# Nanobody mutations against a ryanodine receptor Ryr domain-containing protein

Target sequence: MNQNIELIAKVCHSVNKAYCESINDFSQVDWEDAPEWQVDSAINGVKYHLENDVTPEQSHESWLKQKLEEGWVYGKEKDAELKTHPCIMRYDELPKRQQAKDKLFKSVVDSFKGQQHV

Starting nanobody, numbered sequentially like the target: QVQLQESGGGLVQAGGSLRLSCAASGTDFEYNVMGWYRQAPGKERELVAGIGGLGGTDYADSVKSRFTISRDNAKNTVYLQMNSLKPEDTAVYYCAAGMPFMDYYDYWGQGTQVTVSS

The two are predicted to dock like this:
Amino acid sequence: MNQNIELIAKVCHSVNKAYCESINDFSQVDWEDAPEWQVDSAINGVKYHLENDVTPEQSHESWLKQKLEEGWVYGKEKDAELKTHPCIMRYDELPKRQQAKDKLFKSVVDSFKGQQHV
Amino acid sequence: QVQLQESGGGLVQAGGSLRLSCAASGTDFEYNVMGWYRQAPGKERELVAGIGGLGGTDYADSVKSRFTISRDNAKNTVYLQMNSLKPEDTAVYYCAAGMPFMDYYDYWGQGTQVTVSS
Repeated sequence: MNQNIELIAKVCHSVNKAYCESINDFSQVDWEDAPEWQVDSAINGVKYHLENDVTPEQSHESWLKQKLEEGWVYGKEKDAELKTHPCIMRYDELPKRQQAKDKLFKSVVDSFKGQQHV
Repeated sequence: QVQLQESGGGLVQAGGSLRLSCAASGTDFEYNVMGWYRQAPGKERELVAGIGGLGGTDYADSVKSRFTISRDNAKNTVYLQMNSLKPEDTAVYYCAAGMPFMDYYDYWGQGTQVTVSS
């Protein structure tokens, strides 16, 4: 059980790294070199998607609703004092690069959810 | 609605200890990446420590070995144990929460003042 979740997380990490490289982002290390915090984050992200059927759009819109209620506005830089954030916009207005990472993660996890029937 | 409430700040002599707490509500806390940031007057806010939902930790070099981050998922609470405090640790300390699979979700507490006298 836990081995399967860790394997899924490794796949998610590898897919994200490959995607980042396709858009000239070489900042991601191999899974074996990833810091403990990042490994933890990936494994827990897999658990979240296995236990919940929440799309990236749903997560974003929920976050956005709260930020708007708290008085946050769009700004090029994150600034908690000014309450600005670059992602204060509807999900479909986010850059495609941003949307792609979230969709890829969920798609990998979802491919393992429905494997029982032939 | 995600809400974060810090507590445990105060005035302490150099060499002393404090334990900060951050109570979270309105979120699936066990999946959150939690962190402590600090901001001294005239300085930018900086990461102090982070902890993933499975307990993976990371620390700023300036606090490594002196500070310990921990979490209690049953109480939806993250802690920062600060030992061997120095005057340069004086700052407002902020609790933050994010989702493990998205790099733009940030929720912030109101902050708690820590003042270390020489």

Nothing here is measured in a lab: all structures and outcomes are computed predictions.

## Mutant 1

What follows from I to A at position 51 and L to T at position 54, in CDR2? I51 has no steady target contact, while L54 lies against target D40, I43 and N44 and hydrogen-bonds to D40 through a backbone link.

Prediction: Affinity is expected to fall sharply, so the start remains the running best. No reliable pose emerges. Threonine may cover less surface, or alanine may undersupport the loop.

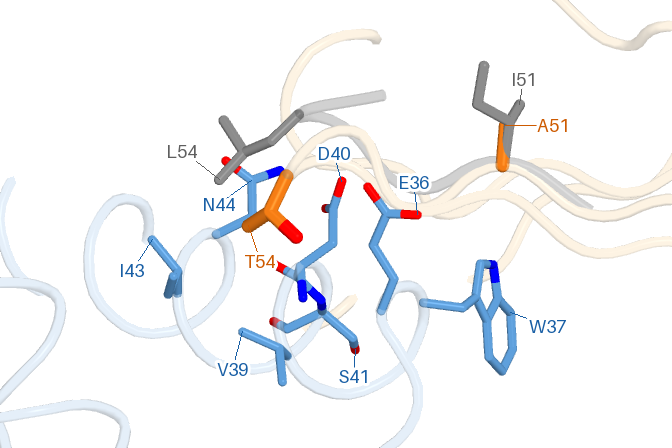
Mutations L to T at position 54 and I to A at position 51, overlaid on the earlier pose near target D40, I43 and N44, with old side chains gray, new ones orange and target residues blue. These views use one predicted model apiece and draw its polar contacts as dashes; the discussion ignores those that don't recur across predictions.

## Mutant 2

What about D to P at position 103, where CDR3 only grazes target Q98?

Prediction: The mutant ranks worse, and its placement is uncertain. Contacts do not explain this, though proline may restrict the loop's shape.

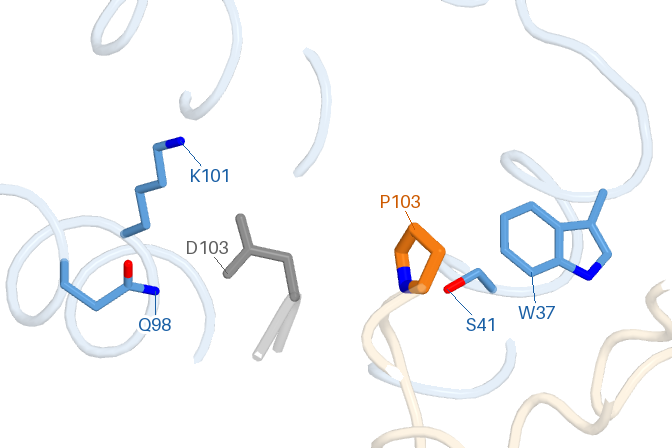
D to P at position 103, overlaid on the earlier pose near target Q98 and K101.

## Mutant 3

How do Y to K at position 105 and Y to T at position 107 fare in CDR3? Y105 rests on target S59, H60 and W63, hydrogen-bonding to the backbone of the first two. Y107 rests on target W63 and Q66.

Prediction: The pair is computed to be unfavorable, with no dependable pose. Removing both rings probably leaves target W63 poorly covered.

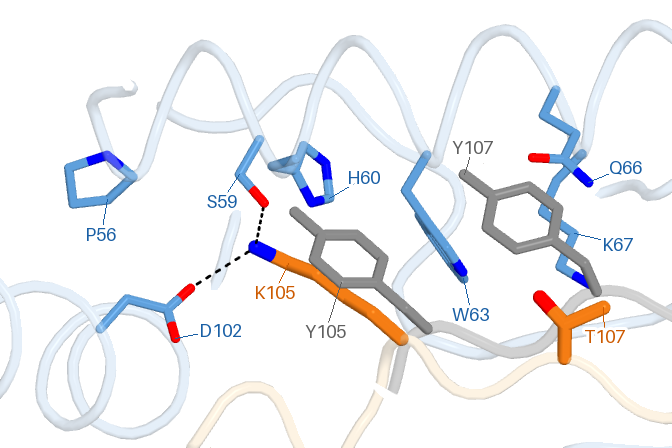
Y to K at position 105 and Y to T at position 107, near target H60, W63 and Q66.

## Mutant 4

What does F to M at position 101 do? This CDR3 ring sits against target Y48, H49 and F105.

Prediction: The ranking is about level, and F101 stays. Methionine keeps H49 and F105 but loses Y48, suggesting that a flexible hydrophobic chain can largely stand in for the ring.

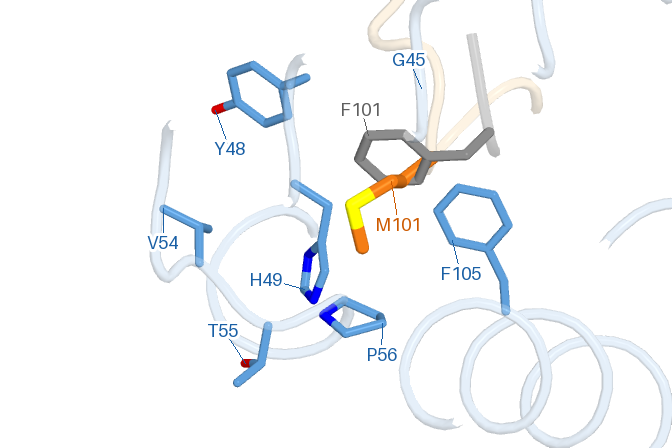
F to M at position 101, near target Y48, H49 and F105.

## Mutant 5

And Y to W at position 107 alone, where tyrosine contacts target W63 and Q66?

Prediction: Predicted affinity rises, making this the running best. Tryptophan still packs against W63 and now hydrogen-bonds to Q66. Its broad ring and NH donor plausibly suit this partly aromatic, partly polar patch. Elsewhere, binder Y31 and Y104 lose hydrogen bonds to target N44 and H60, respectively.

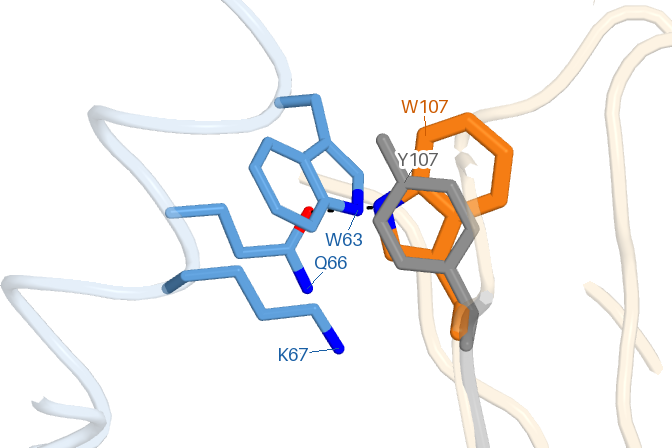
Y to W at position 107, near target W63 and Q66.

## Mutant 6

What comes of L to K at position 54 with W to H at position 107? The leucine covers target D40, I43 and N44, and the tryptophan engages target W63 and Q66.

Prediction: The mutant ranks far worse and cannot be placed reliably. Lysine may fit poorly against I43, and histidine offers W63 a smaller ring.

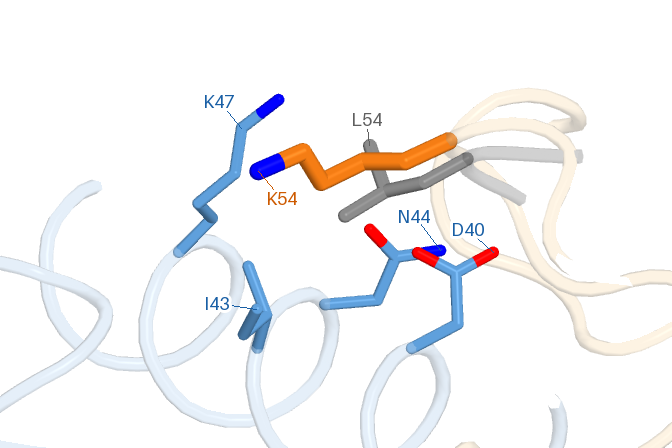
L to K at position 54, near target D40, I43 and N44.

## Mutant 7

How about M to D at position 102 with W to Y at position 107? CDR3's M102 touches target P56, S59 and D102, while W107 meets target W63 and Q66.

Prediction: These mutations are expected to reduce affinity. The new aspartate lies near the target's own D102, where like charges probably repel. Tyrosine also gives up the Q66 hydrogen bond, undoing mutant 5.

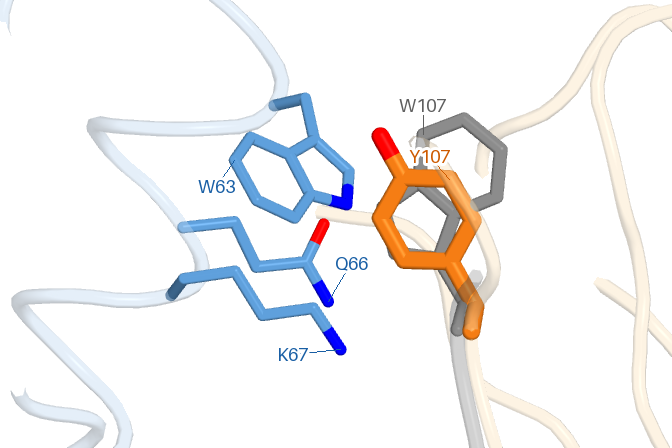
W to Y at position 107, near target W63 and Q66.

## Mutant 8

What happens with Y to P at position 31 and Y to F at position 105? In CDR1, Y31 lies against target K47 and Y48 and hydrogen-bonds to E51. Y105 contacts target H60 and W63, hydrogen-bonding to H60.

Prediction: Predicted affinity falls steeply, and no trustworthy pose is found. Both hydroxyls disappear, and proline may also distort CDR1, so the cause is unresolved.

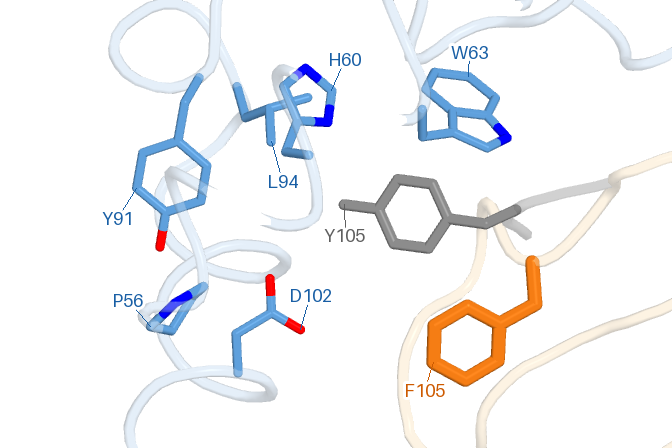
Y to F at position 105, near target H60 and W63.

## Mutant 9

What is the effect of G to D at position 53? This CDR2 glycine makes a backbone hydrogen bond with target D40.

Prediction: The mutation is computed to be strongly unfavorable, leaving the pose uncertain. Aspartate probably crowds a close backbone approach and brings negative charge toward D40.

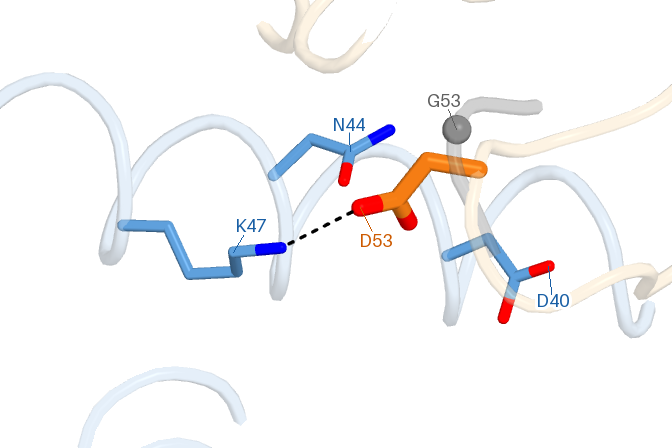
G to D at position 53, near target D40 and N44.

## Mutant 10

Where do Y to L at position 31 and Y to N at position 104 lead? Y31 engages target K47, Y48 and E51. CDR3's Y104 rests on target H85, C87 and Q98, with a backbone hydrogen bond to H85.

Prediction: The pair ranks much worse, without a credible pose. Leucine cannot hydrogen-bond to E51 through its side chain, and asparagine may be too short for its site; either could matter.

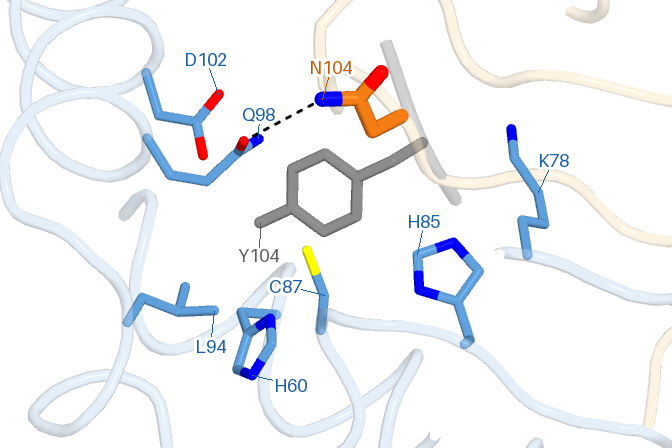
Y to N at position 104, near target H85, C87 and Q98.

## Mutant 11

What about G to A at position 98 with Y to Q at position 104? CDR3's G98 has no lasting target contact, while Y104 meets target H85, C87 and Q98.

Prediction: The pair is expected to enhance affinity greatly and becomes the running best. Glutamine keeps the H85 backbone bond and C87 contact, and adds a hydrogen bond to target D102, perhaps because it reaches farther than asparagine. A98 makes no steady contact but may stiffen the loop. Neither mutation is tested alone.

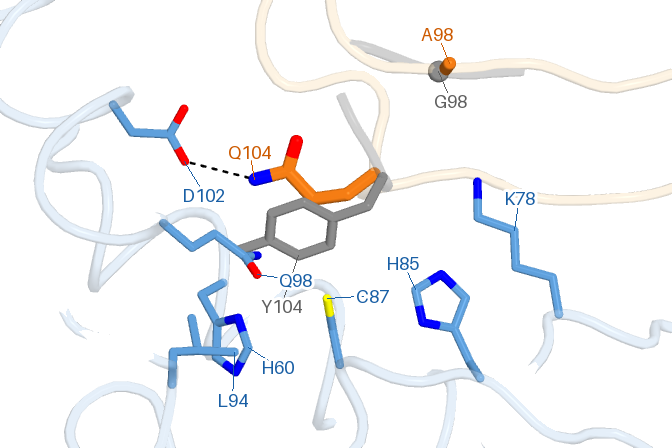
Y to Q at position 104 and G to A at position 98, near target H85, C87 and D102.

## Mutant 12

How do P to L at position 100 and M to H at position 102 compare? In CDR3, P100 sits against target N44 and G45, and M102 against target D102.

Prediction: Predicted affinity drops heavily, and the placement is unreliable. Losing proline may loosen the loop, or histidine may fit less well than flexible methionine.

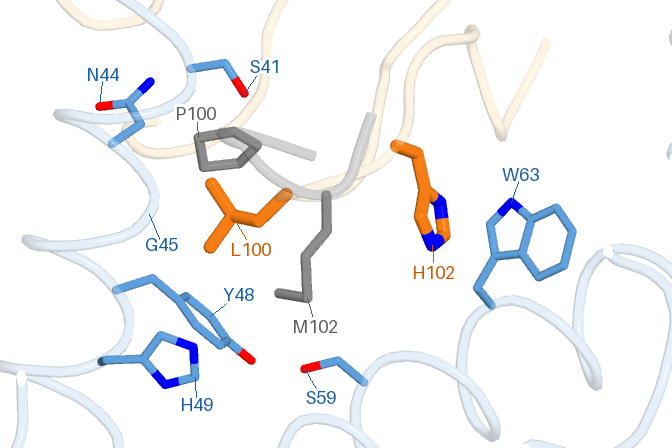
P to L at position 100 and M to H at position 102, near target N44, G45 and S59.

## Mutant 13

What results from D to N at position 58 and Q to G at position 104? CDR2's D58 touches target W37, and Q104 engages target H85, C87 and D102.

Prediction: The mutant ranks worse. Asparagine keeps the W37 contact, whereas glycine retains only the H85 backbone bond. Losing C87 and D102 is the likelier cause.

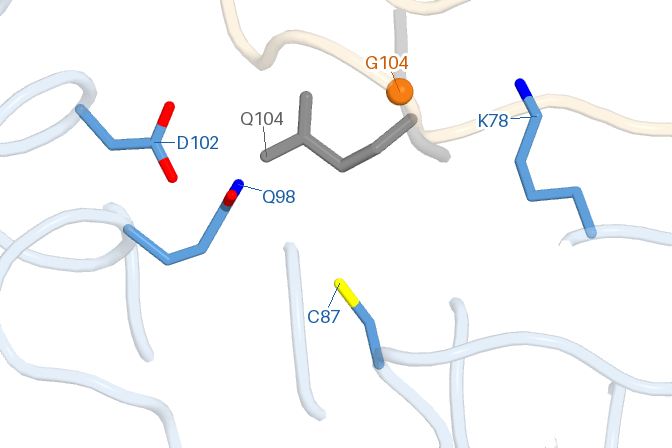
Q to G at position 104, near target C87 and D102.

## Mutant 14

And M to F at position 99 with D to S at position 106, both in CDR3? M99 contacts target Y48 and S59. D106 forms a salt bridge with target K78 and backbone hydrogen bonds with W63 and K67.

Prediction: The combination is computed to be highly unfavorable. Phenylalanine loses Y48 and only brushes S59. Serine keeps the backbone bonds but loses the salt bridge. Both losses may contribute.

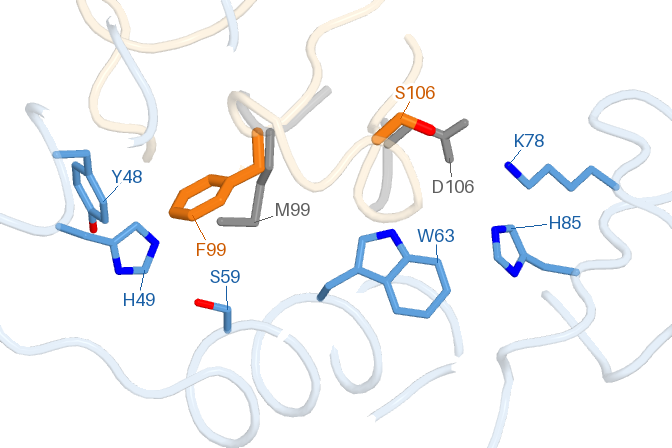
D to S at position 106 and M to F at position 99, near target Y48, S59 and K78.

## Mutant 15

What do T to I at position 57 and D to W at position 106 bring? CDR2's T57 skims target E36, while D106 pairs with target K78.

Prediction: A large reduction in affinity is expected. Isoleucine still only skims E36. Tryptophan, like serine, preserves the backbone bonds without the salt bridge, suggesting that the negative charge matters.

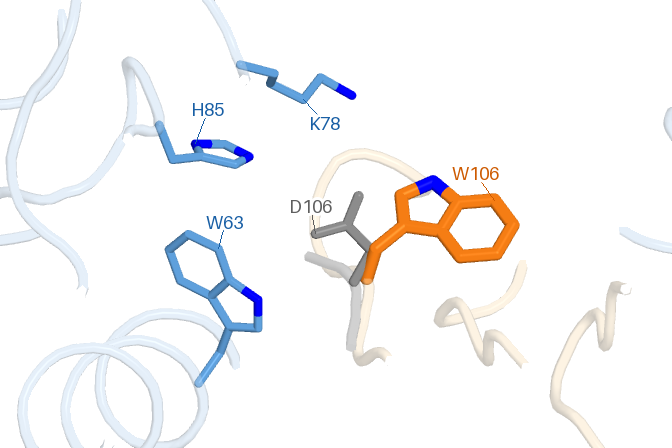
D to W at position 106, near target W63 and K78.

## Mutant 16

What does P to W at position 100 do, where proline lies against target N44 and G45?

Prediction: It ranks far worse. Tryptophan additionally touches target S41, Y48, H49 and F105, but binder F101 loses its contact with target N16 and its backbone bond to S41. The bulk may displace its neighbor, and proline's shaping of the loop is gone.

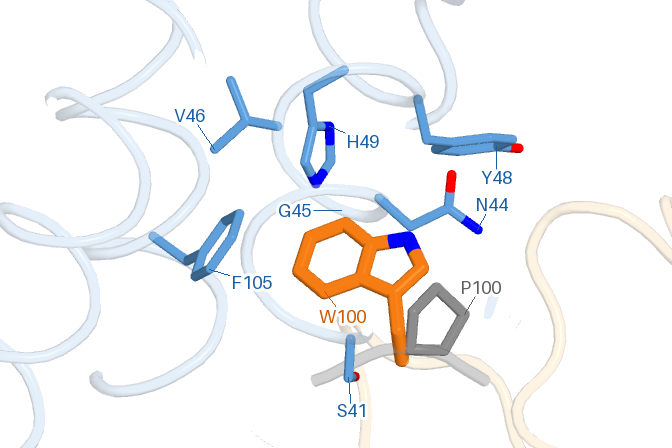
P to W at position 100, near target N44, G45, Y48 and F105.

## Mutant 17

How does the design respond to D to Y at position 58 and W to D at position 107? D58 touches target W37, and W107 engages target W63 and Q66.

Prediction: Predicted affinity falls a long way. Tyrosine makes no steady contact. Aspartate hydrogen-bonds to W63 and forms a salt bridge with target K67, which apparently cannot offset the lost packing at the two sites.

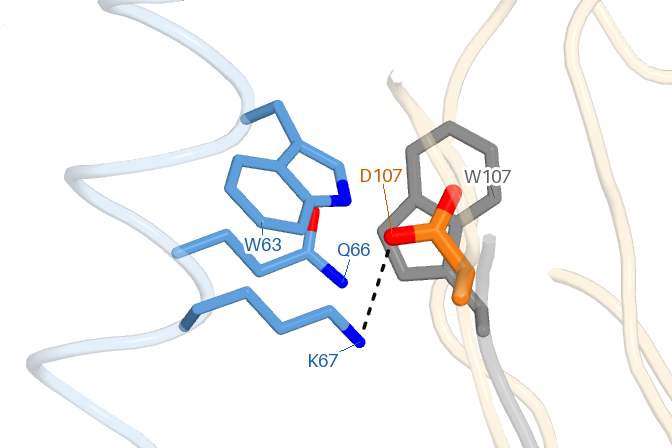
W to D at position 107, near target W63, Q66 and K67.

## Mutant 18

What about L to F at position 54 with Y to W at position 105? L54 covers target D40, I43 and N44, while Y105 contacts target W63 and hydrogen-bonds to H60.

Prediction: The pair is computed to be very unfavorable, with no convincing pose. Either larger side chain may overfill its site, and tryptophan lacks tyrosine's hydroxyl.

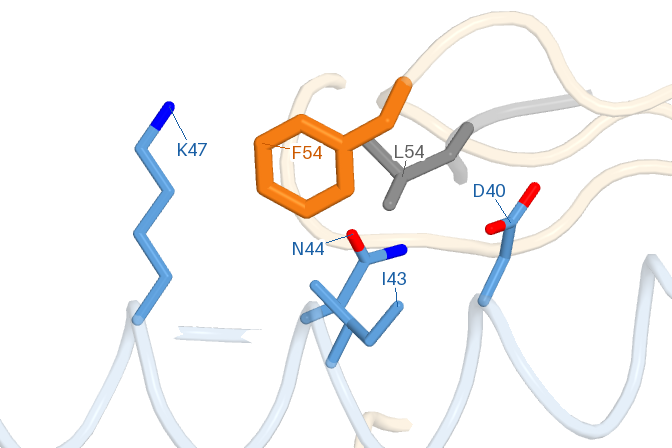
L to F at position 54, near target D40, I43 and N44.

## Mutant 19

What follows from E to K at position 30 and G to T at position 56? CDR1's E30 now barely reaches target N44, and CDR2's G56 makes a backbone hydrogen bond with target D40.

Prediction: Predicted affinity rises markedly, giving a new running best. Lysine forms a salt bridge with target E51. Threonine keeps the backbone bond, adds another hydrogen bond to D40 and packs against E36 and D40, though binder G55 loses its D40 bond. Both mutations plausibly suit these acidic sites, but their shares are unknown.

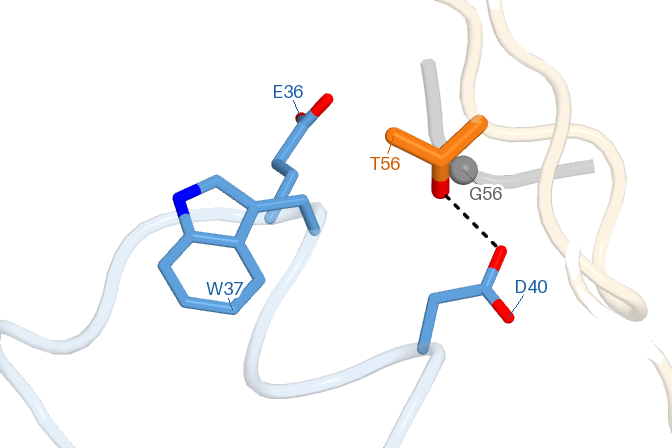
G to T at position 56, near target E36 and D40.

## The overall best

Mutant 19 ranks far better than the start and has a confidently predicted interface. It carries K30, T56, A98, Q104 and W107.

Final sequence: QVQLQESGGGLVQAGGSLRLSCAASGTDFKYNVMGWYRQAPGKERELVAGIGGLGTTDYADSVKSRFTISRDNAKNTVYLQMNSLKPEDTAVYYCAAAMPFMDQYDWWGQGTQVTVSS

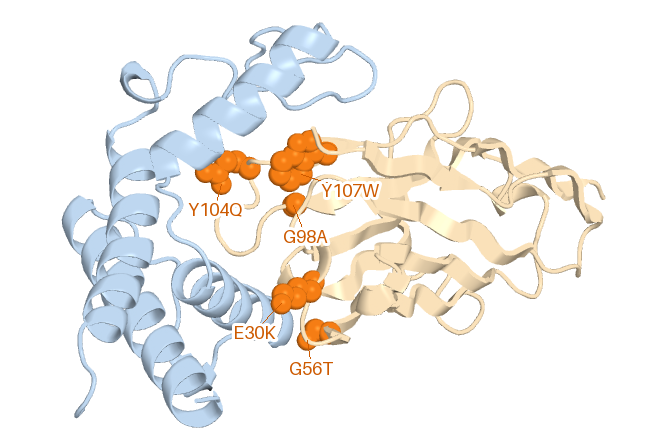
The final complex, with the target pale blue, the binder pale orange and side chains that differ from the start as orange spheres.

## What does this target want from a binder?

The predictions favor aromatic binder residues around target H60 and W63: tyrosine at 105 and tryptophan at 107, which also hydrogen-bonds to Q66. They favor complementary partners for the target's charges: binder K30 and Y31 at E51, T56 at D40, Q104 at D102 and D106 at K78.

Close-fitting sites appear to prefer binder G53, L54 and P100, with A98 possibly supporting CDR3. Methionines at 99 and 102 supply flexible packing, and position 101 accepts phenylalanine or methionine. Many of these preferences come from paired mutations and remain tentative.

The predictions argue against acidic side chains near target D40 or D102, and against proline at binder position 103, bulk at 100, an uncharged residue at 106 or a small one at 107.